# Side-chain changes in a minibinder against a VapC45 PIN-like protein

The target was a bacterial VapC45 PIN-like domain-containing protein.

Target sequence: MLIDTSRFPLVYLREPEAQAPADAGNGNDASAEAQIEFLLDQGRHFVLLTDHLPGDHPEESHEERKQRALFFKRNRERMRQLCRGMVVITGDRAVPAALRLAVQGMGKALGIRVAFVQGEDEAQVCSWELLGQA

Starting binder: ATRSVLISAVYIVAADLPEEDFDRALAVAERILEFGGAAEELGRIILRYDDDSRRFLEELERYLERLRRES

The predicted pose of the binder on its target:
């Protein structure tokens, strides 16, 4: 996962291309956790945006998933304070009730509000509303 | 995608349990998902008990027991 801060305070969660550098693990700013920790260290409000759901990474080991979950639980209060929400851009995809509940439950456990929107225009409006509610 | 997200959510809710209980929560959730139609209720359990990992595990176990009785 790549954290794209080029449009801060709108922070896009992106999937890297398959040819991501093999040595990306050398340095804290290479991992998703390090990138999130850096973002939280800035102490500014932001919104996360994604058009991909976390369950799209089948090659991840049990231990890797556990450590990621522990990282987010450890940072729950910081996320709750600084992350004003996560906007999921669905496009034309249907969002089954079970999937919606899972994403909402995961967000609640992380201290993050979750919104589902169809496209980028709606995502922009939603993101600025979330930022303005501070 | 629904199965993968549900399991990821279980990872997050159960993460602060002792390792044995964490592994049990994941195993129980996988067993629940072997039953047709169980995904929506698993999602409801995640959403309802996201802030109490011990209670979350207890409710997963209760739901699996119910599914086994009714199947």
């Amino acid at each position: 996962m790549l954290i794209d801060t080029s449009r801060f305070p709108l922070v896009y969660l992106r999937e890297p291309e398959a040819q991501a550098p093999a040595d990306a693990g050398n340095g804290n700013d290479a991992s998703a956790e390090a990138q999130i920790e850096f973002l939280l260290d800035q102490g500014r409000h932001f919104v996360l945006l994604t058009d991909h759901l976390p369950g799209d990474h089948p090659e991840e080991s049990h231990e890797e998933r556990k450590q990621r979950a522990l990282f987010f639980k450890r940072n729950r209060e910081r996320m709750r304070q600084l992350c004003r929400g996560m906007v999921v851009i669905t496009g034309d995809r249907a969002v089954p009730a079970a999937l919606r509940l899972a994403v909402q439950g995961m967000g609640k456990a992380l201290g993050i509000r979750v919104a589902f929107v169809q496209g980028e225009d709606e995502a922009q409006v939603c993101s600025w509303e979330l930022l303005g509610q501070a | 995608a629904t199965r993968s997200v549900l399991i990821s959510a279980v990872y997050i809710v159960a993460a602060d349990l002792p390792e044995e209980d964490f592994d049990r929560a994941l195993a129980v959730a996988e067993r629940i998902l072997e039953f047709g139609g169980a995904a929506e209720e698993l999602g409801r359990i995640i959403l309802r008990y996201d802030d109490d990992s011990r209670r979350f595990l207890e409710e997963l176990e209760r739901y699996l027991e119910r599914l086994r009785r009714e199947s």

All structures and effects on binding described here were computed rather than measured, so they are plausible estimates at best.

## Step 1: L6R

With L6R, the binder was predicted to hold the target far less tightly. L6, on the binder's first helix, had rested against target A102, and the arginine still reached that alanine. The likely cost was a long, charged side chain in a nonpolar spot with nothing to compensate it. The starting design remained the incumbent.

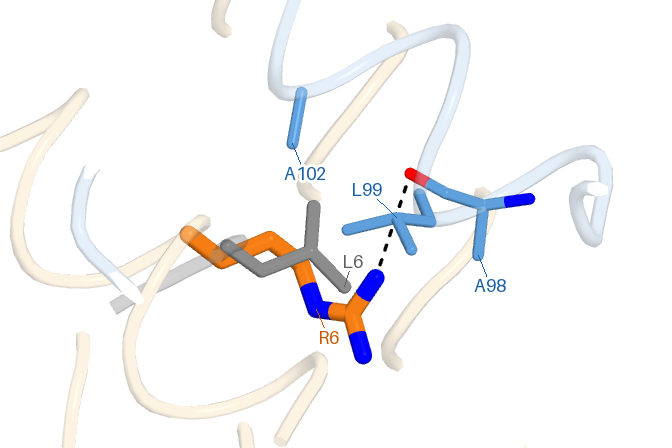
L6R beside target A98, L99 and A102, with the old side chain in gray, the new one in orange and target residues in blue. Each close-up shows one of several predicted models, with close polar atoms joined by dashes; some don't hold up in repeat predictions, and the text doesn't count them.

## Step 2: F22Q

On this prediction, F22Q made binding no different, and it was set aside. The phenylalanine on helix 2 had lain against target H62 and K66, whereas glutamine only grazed K66. Elsewhere, binder Y49 replaced D50 as a partner for target K108 and A109. The aromatic ring was apparently dispensable.

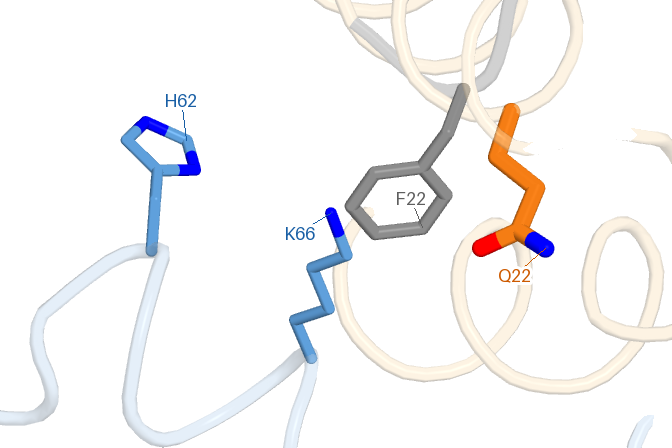
F22Q with target H62 and K66.

## Step 3: Y11Q

Y11Q left the modelled complex about as stable as before, so the incumbent stood. The tyrosine on helix 1 had hydrogen-bonded to target H62 and leaned on H62, R65 and K66. Glutamine preserved the hydrogen bond and the R65 contact, which may have been enough for this polar stretch of the target.

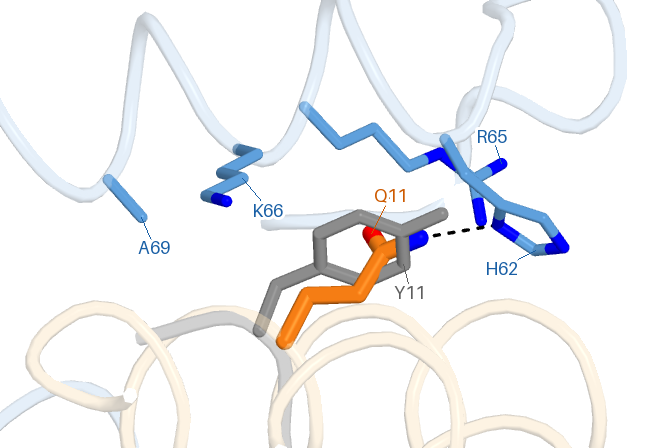
Y11Q among target H62, R65, K66 and A69.

## Step 4: S8N+D50E

With S8N+D50E, the binder was expected to bind about as tightly, and neither change was kept. Position 8 on helix 1 only skimmed the surface around target G55 and M106 with either side chain. In the loop after helix 3, glutamate reproduced the aspartate's salt bridge to target K108 and its contacts with K108 and A109, so the chemistry hardly moved.

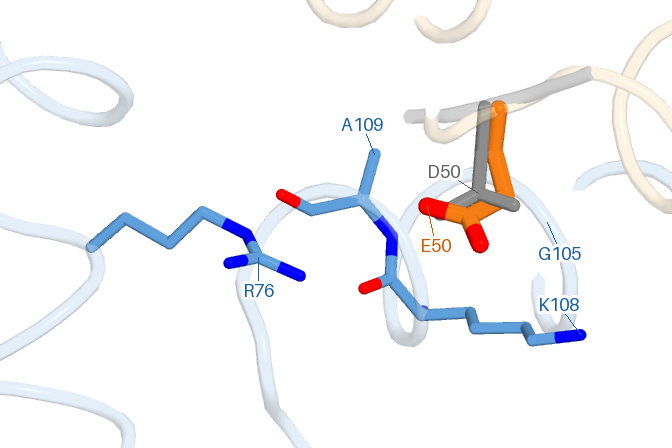
D50E near target R76, G105, K108 and A109.

## Step 5: T2A

T2A made no real difference to predicted binding and was not carried forward. At the start of helix 1, alanine met target A98 and L99 just as threonine had, suggesting that the hydroxyl added little against these nonpolar residues. Binder D50 also lost its salt bridge to target K108, with no evident net penalty.

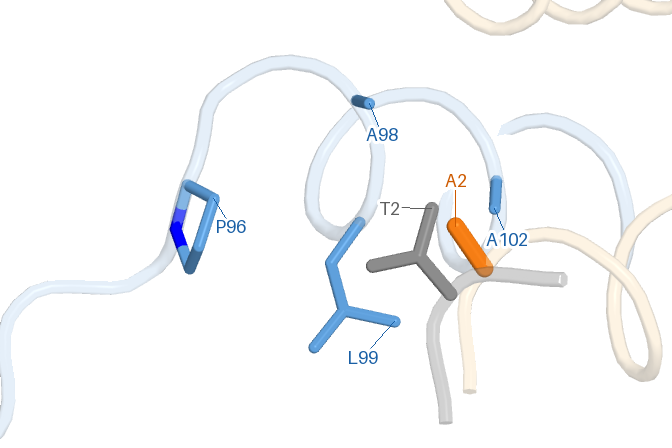
T2A beside target P96, A98, L99 and A102.

## Step 6: L6W+G43V

L6W+G43V greatly destabilized the predicted complex and was discarded. The tryptophan lost leucine's contact with target A102 and found no lasting replacement, while the valine on helix 3 pressed on target L101, which glycine had scarcely reached. Binder I12 and L47 also came away from target M106 and Q104, respectively. Added bulk may have kept the helices from seating properly, though either change could have been responsible.

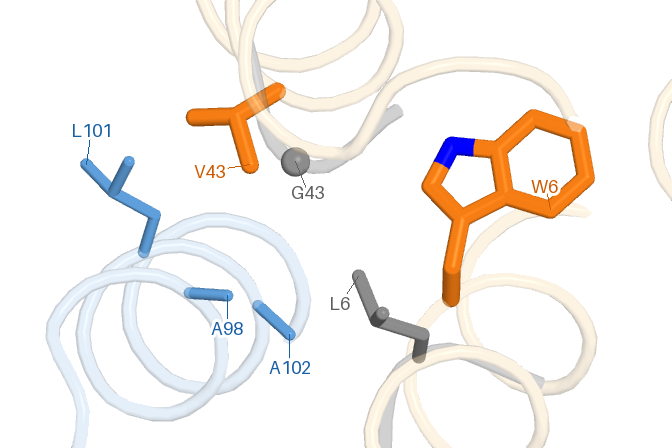
L6W+G43V with target A98, L101 and A102.

## Step 7: A15M

With A15M, the binder was predicted to bind more tightly, and this design became the incumbent. The alanine at the end of helix 1 had touched target A69 and L70. Methionine extended across A69, F72, K73 and R76, with a backbone hydrogen bond to K73. A flexible, nonpolar side chain probably suited this patch because it could cover both an aromatic ring and the aliphatic stems of basic residues. Farther off, binder I46 gained contact with target A102, and binder D50 let go of the target.

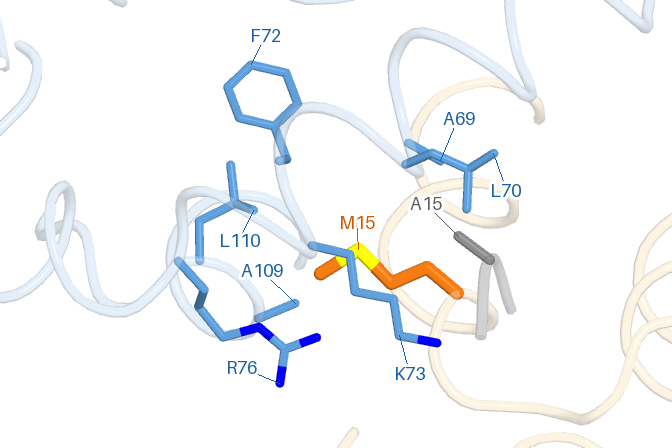
A15M among target A69, L70, F72, K73, R76, A109 and L110.

## Step 8: V5W

On this prediction, V5W made binding weaker, and the A15M design stayed in place. In the incumbent, V5 on helix 1 sat against target D56 and L99. Tryptophan spread over P54, L99, V103 and M106, but neighbouring binder S4 lost its hydrogen bonds to the target backbone at G55 and H57. The large ring may have disturbed the fit against that loop, despite touching more hydrophobic residues.

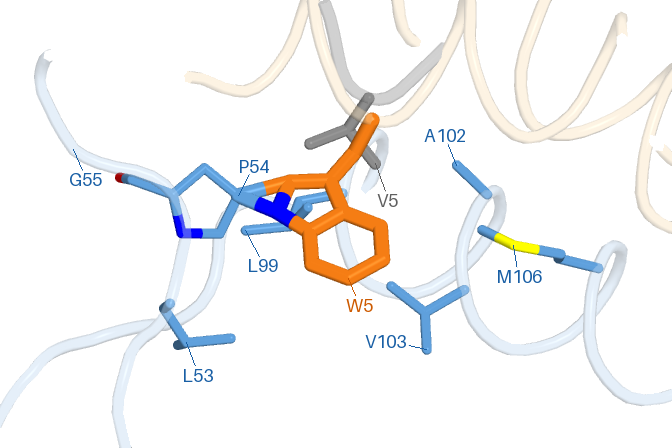
V5W with target L53, P54, G55, L99, V103 and M106.

## Step 9: A1S

A1S left the computed stability of the complex essentially unchanged and was not retained. The binder's N-terminal alanine had only brushed target D56 and L99. Serine formed a main-chain hydrogen bond with target G55, while binder S4 lost its bonds to G55 and H57. This looked like an even exchange between two ways of holding the same loop.

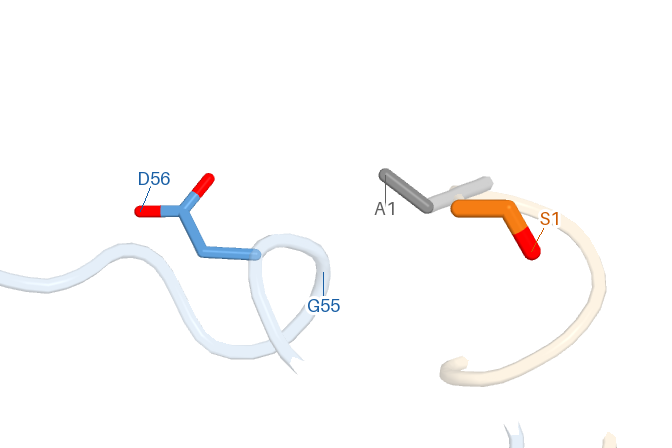
A1S next to target G55 and D56.

## Step 10: T2M+E19W

With T2M+E19W, the modelled binder held on about as tightly, and the incumbent was unchanged. Methionine at position 2 added target P96 to the existing L99 contact. On helix 2, tryptophan gave up the glutamate's salt bridge to target K66 and lay against K66 and L70. The new packing may have merely offset the lost polar interactions, which included hydrogen bonds from binder S4.

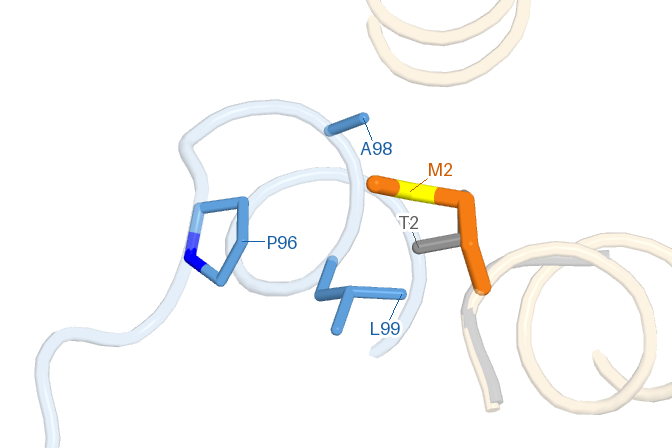
T2M beside target P96, A98 and L99.

## Step 11: A1S+F22M

A1S+F22M made predicted binding stronger, and both changes joined A15M in the incumbent. S1 formed a backbone hydrogen bond to target D56. On helix 2, where F22 had been touching only target K66, methionine reached both K66 and L70, and binder E19 and D23 settled against L70 and K66, respectively. Since A1S alone had been neutral on the same background, the gain pointed to F22M, perhaps with help from the serine. A pliable side chain may have let helix 2 fit more snugly than the rigid ring did.

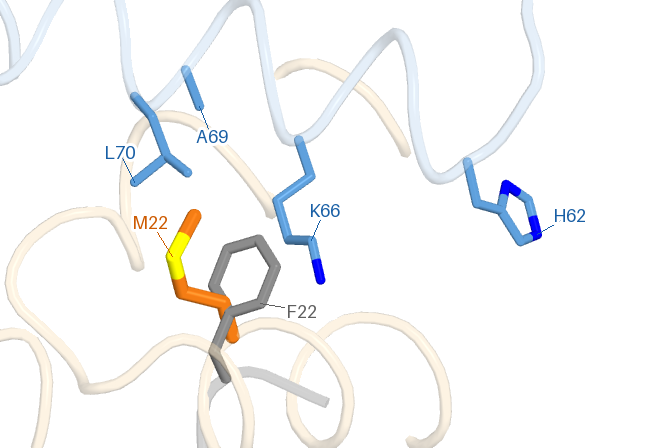
F22M with target H62, K66, A69 and L70.

## Step 12: A9Y+D23W

A9Y+D23W severely destabilized the modelled complex, and both changes were dropped. A9, midway along helix 1, had fitted against target A102 and M106. Tyrosine also reached V103, but binder S1 and S4 lost hydrogen bonds to the target loop. On helix 2, tryptophan removed the salt bridge from D23 to target K66 and made no consistent contact of its own. Crowding at position 9, the lost charge pair, or both could explain the result.

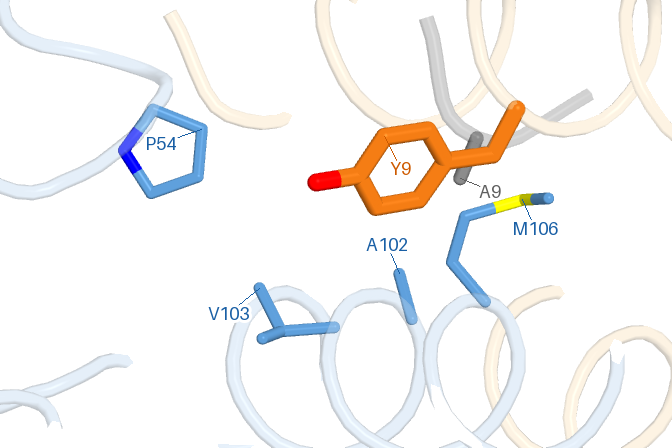
A9Y among target P54, A102, V103 and M106.

## Step 13: A39E+Y63F

With A39E+Y63F, predicted affinity stayed about level, and the pair was not adopted. Position 39 on helix 3 made only glancing contact with target A98 before and after, and position 63 on helix 4 had no regular partner on the target. Neither seemed placed to influence the interface.

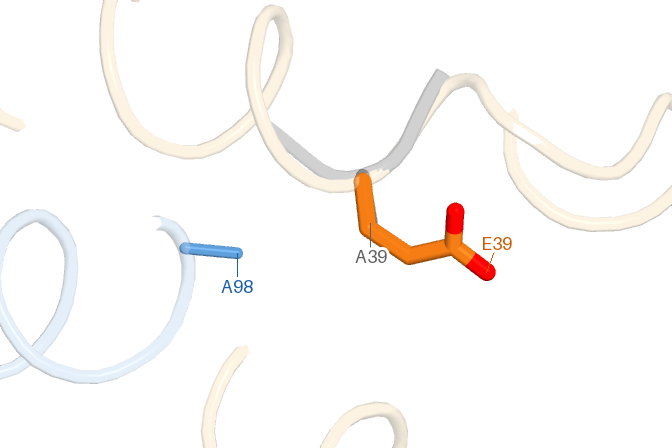
A39E near target A98.

## Step 14: V5R+Y49L

On this prediction, V5R+Y49L made binding much weaker, so the incumbent stood. The arginine looked well connected, with hydrogen bonds to the backbone of target L53 and P54 and a salt bridge to D56. At the end of helix 3, leucine kept the backbone hydrogen bond to target K108 but lost tyrosine's contact with A109. These contacts did not readily explain so large a drop. Stripping water from the arginine beside target L53 and L99 might have been costly, but that change was not tested alone.

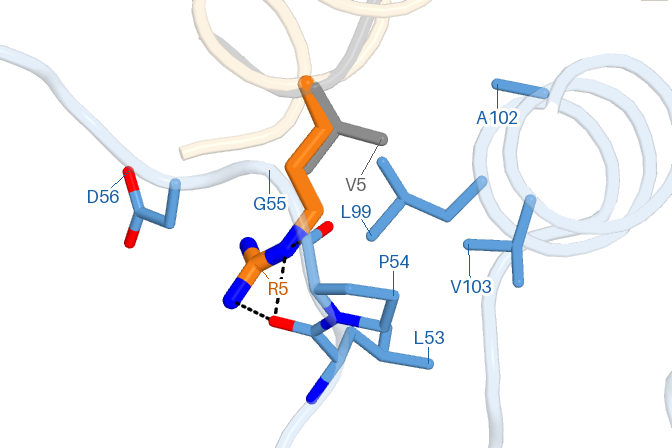
V5R with target L53, P54, G55, D56 and L99.

## Step 15: A39N+I46V

A39N+I46V had no appreciable effect on the predicted stability of the complex and was set aside. Both sites lay on helix 3. Asparagine stayed at the fringe of target A98, and valine met target A102 and G105 as isoleucine had, so the shorter branched side chain seemed sufficient.

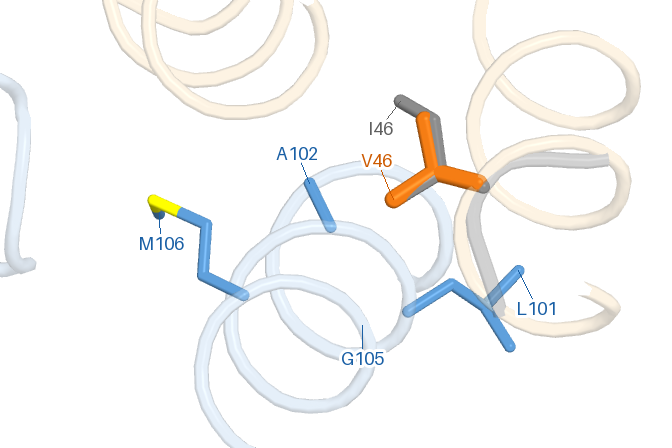
I46V beside target L101, A102, G105 and M106.

## Step 16: T2Q+D50A

With T2Q+D50A, the binder was expected to bind more tightly, and the pair entered the incumbent. Glutamine kept threonine's contact with target L99. D50 had by now no stable partner on the target, whereas alanine nestled against G105, K108 and A109. Around it, binder L47 gained contact with G105, R48 made a backbone hydrogen bond to K108, and D51 touched the same lysine. A small, uncharged residue plausibly let this loop lie closer, although the two changes were not separated.

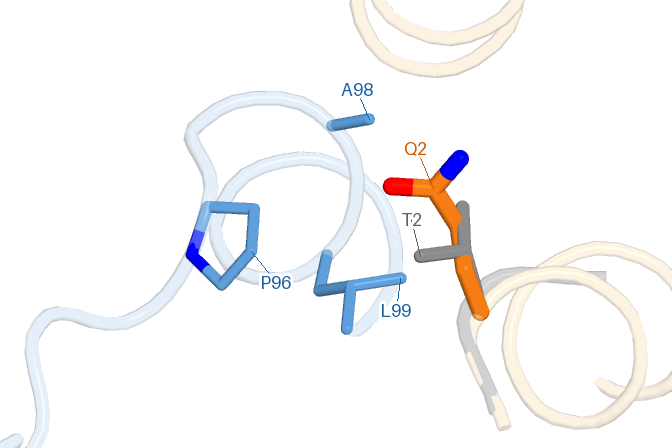
T2Q next to target P96, A98 and L99.

## Step 17: S8D+L26A

S8D+L26A made computed binding neither stronger nor weaker and was not kept. S8 had been hydrogen-bonding to target R65 and the G55 backbone. Aspartate formed salt bridges with target R65 and R68, but also came close to the like charge of target E60. On helix 2, trimming L26 to alanine removed most of its contact with target H62. The gains and losses may simply have cancelled.

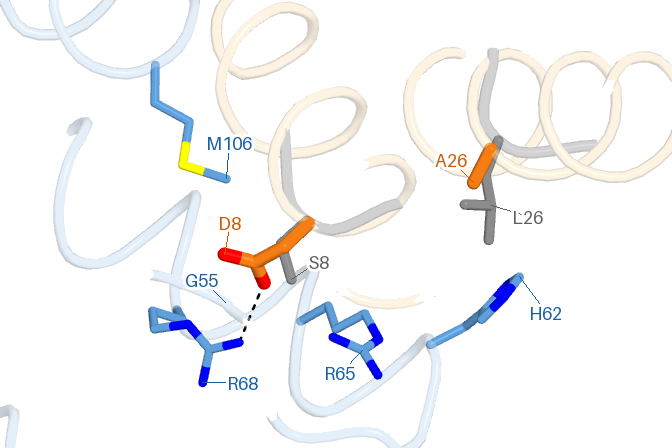
S8D+L26A with target G55, H62, R65, R68 and M106.

## Step 18: V13A

V13A left the predicted complex about as stable as the incumbent and was not carried forward. The valine on helix 1 had only grazed target G105 and A109, and alanine fell short of both. There was evidently little interaction to lose.

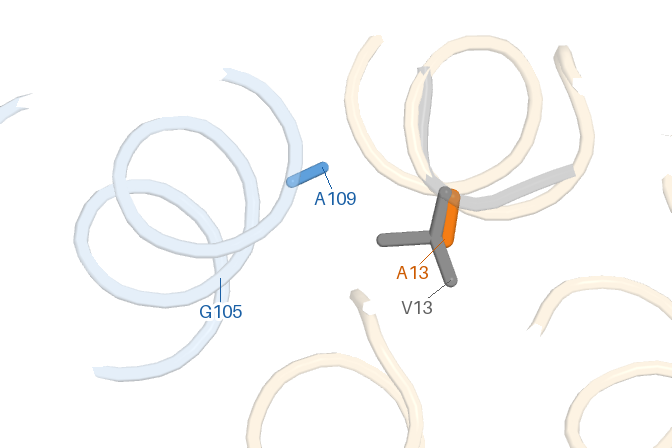
V13A near target G105 and A109.

## The final design and what the target wants

The best design overall came from step 16 and carried A1S+T2Q+A15M+F22M+D50A. It was predicted to bind far better than the starting binder, with a confidently modelled interface.

Final binder: SQRSVLISAVYIVAMDLPEEDMDRALAVAERILEFGGAAEELGRIILRYADDSRRFLEELERYLERLRRES

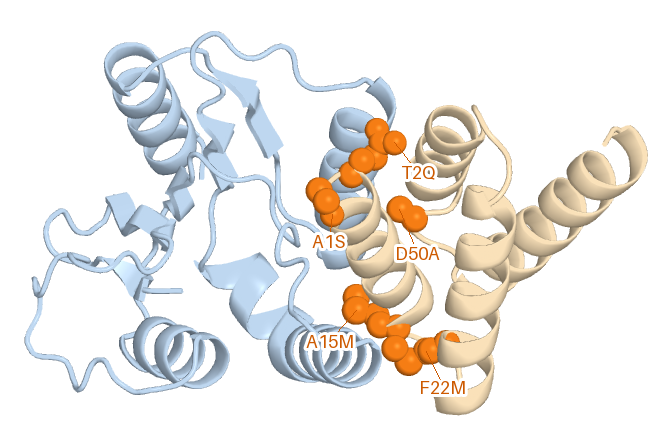
The whole final complex, with the target in pale blue, the binder in pale orange and the side chains that differ from the start as orange spheres.

The predictions favored a compact, nonpolar face on binder helix 1, with V5, A9 and I12 covering target L99, A102, M106 and L110, and leucine retained at position 6. They preferred methionine at binder position 15, reaching target K73 and R76, and probably at 22, against K66 and L70, where acidic binder E19 and D23 paired with K66. Around target G105, K108 and A109, the favored design used binder L47, backbone hydrogen bonds and a small alanine at 50. Binder positions 2, 8, 11, 13, 39, 46 and 63 tolerated the changes tried.

What the predictions disfavored was bulk or positive charge on the nonpolar face of helix 1. Every variant with arginine or a large aromatic at position 5, 6 or 9 was expected to bind more weakly, though only L6R and V5W were tested singly. Several of those side chains touched more of the target than the ones they replaced, so added contact was a poor guide unless the rest of the interface could accommodate it.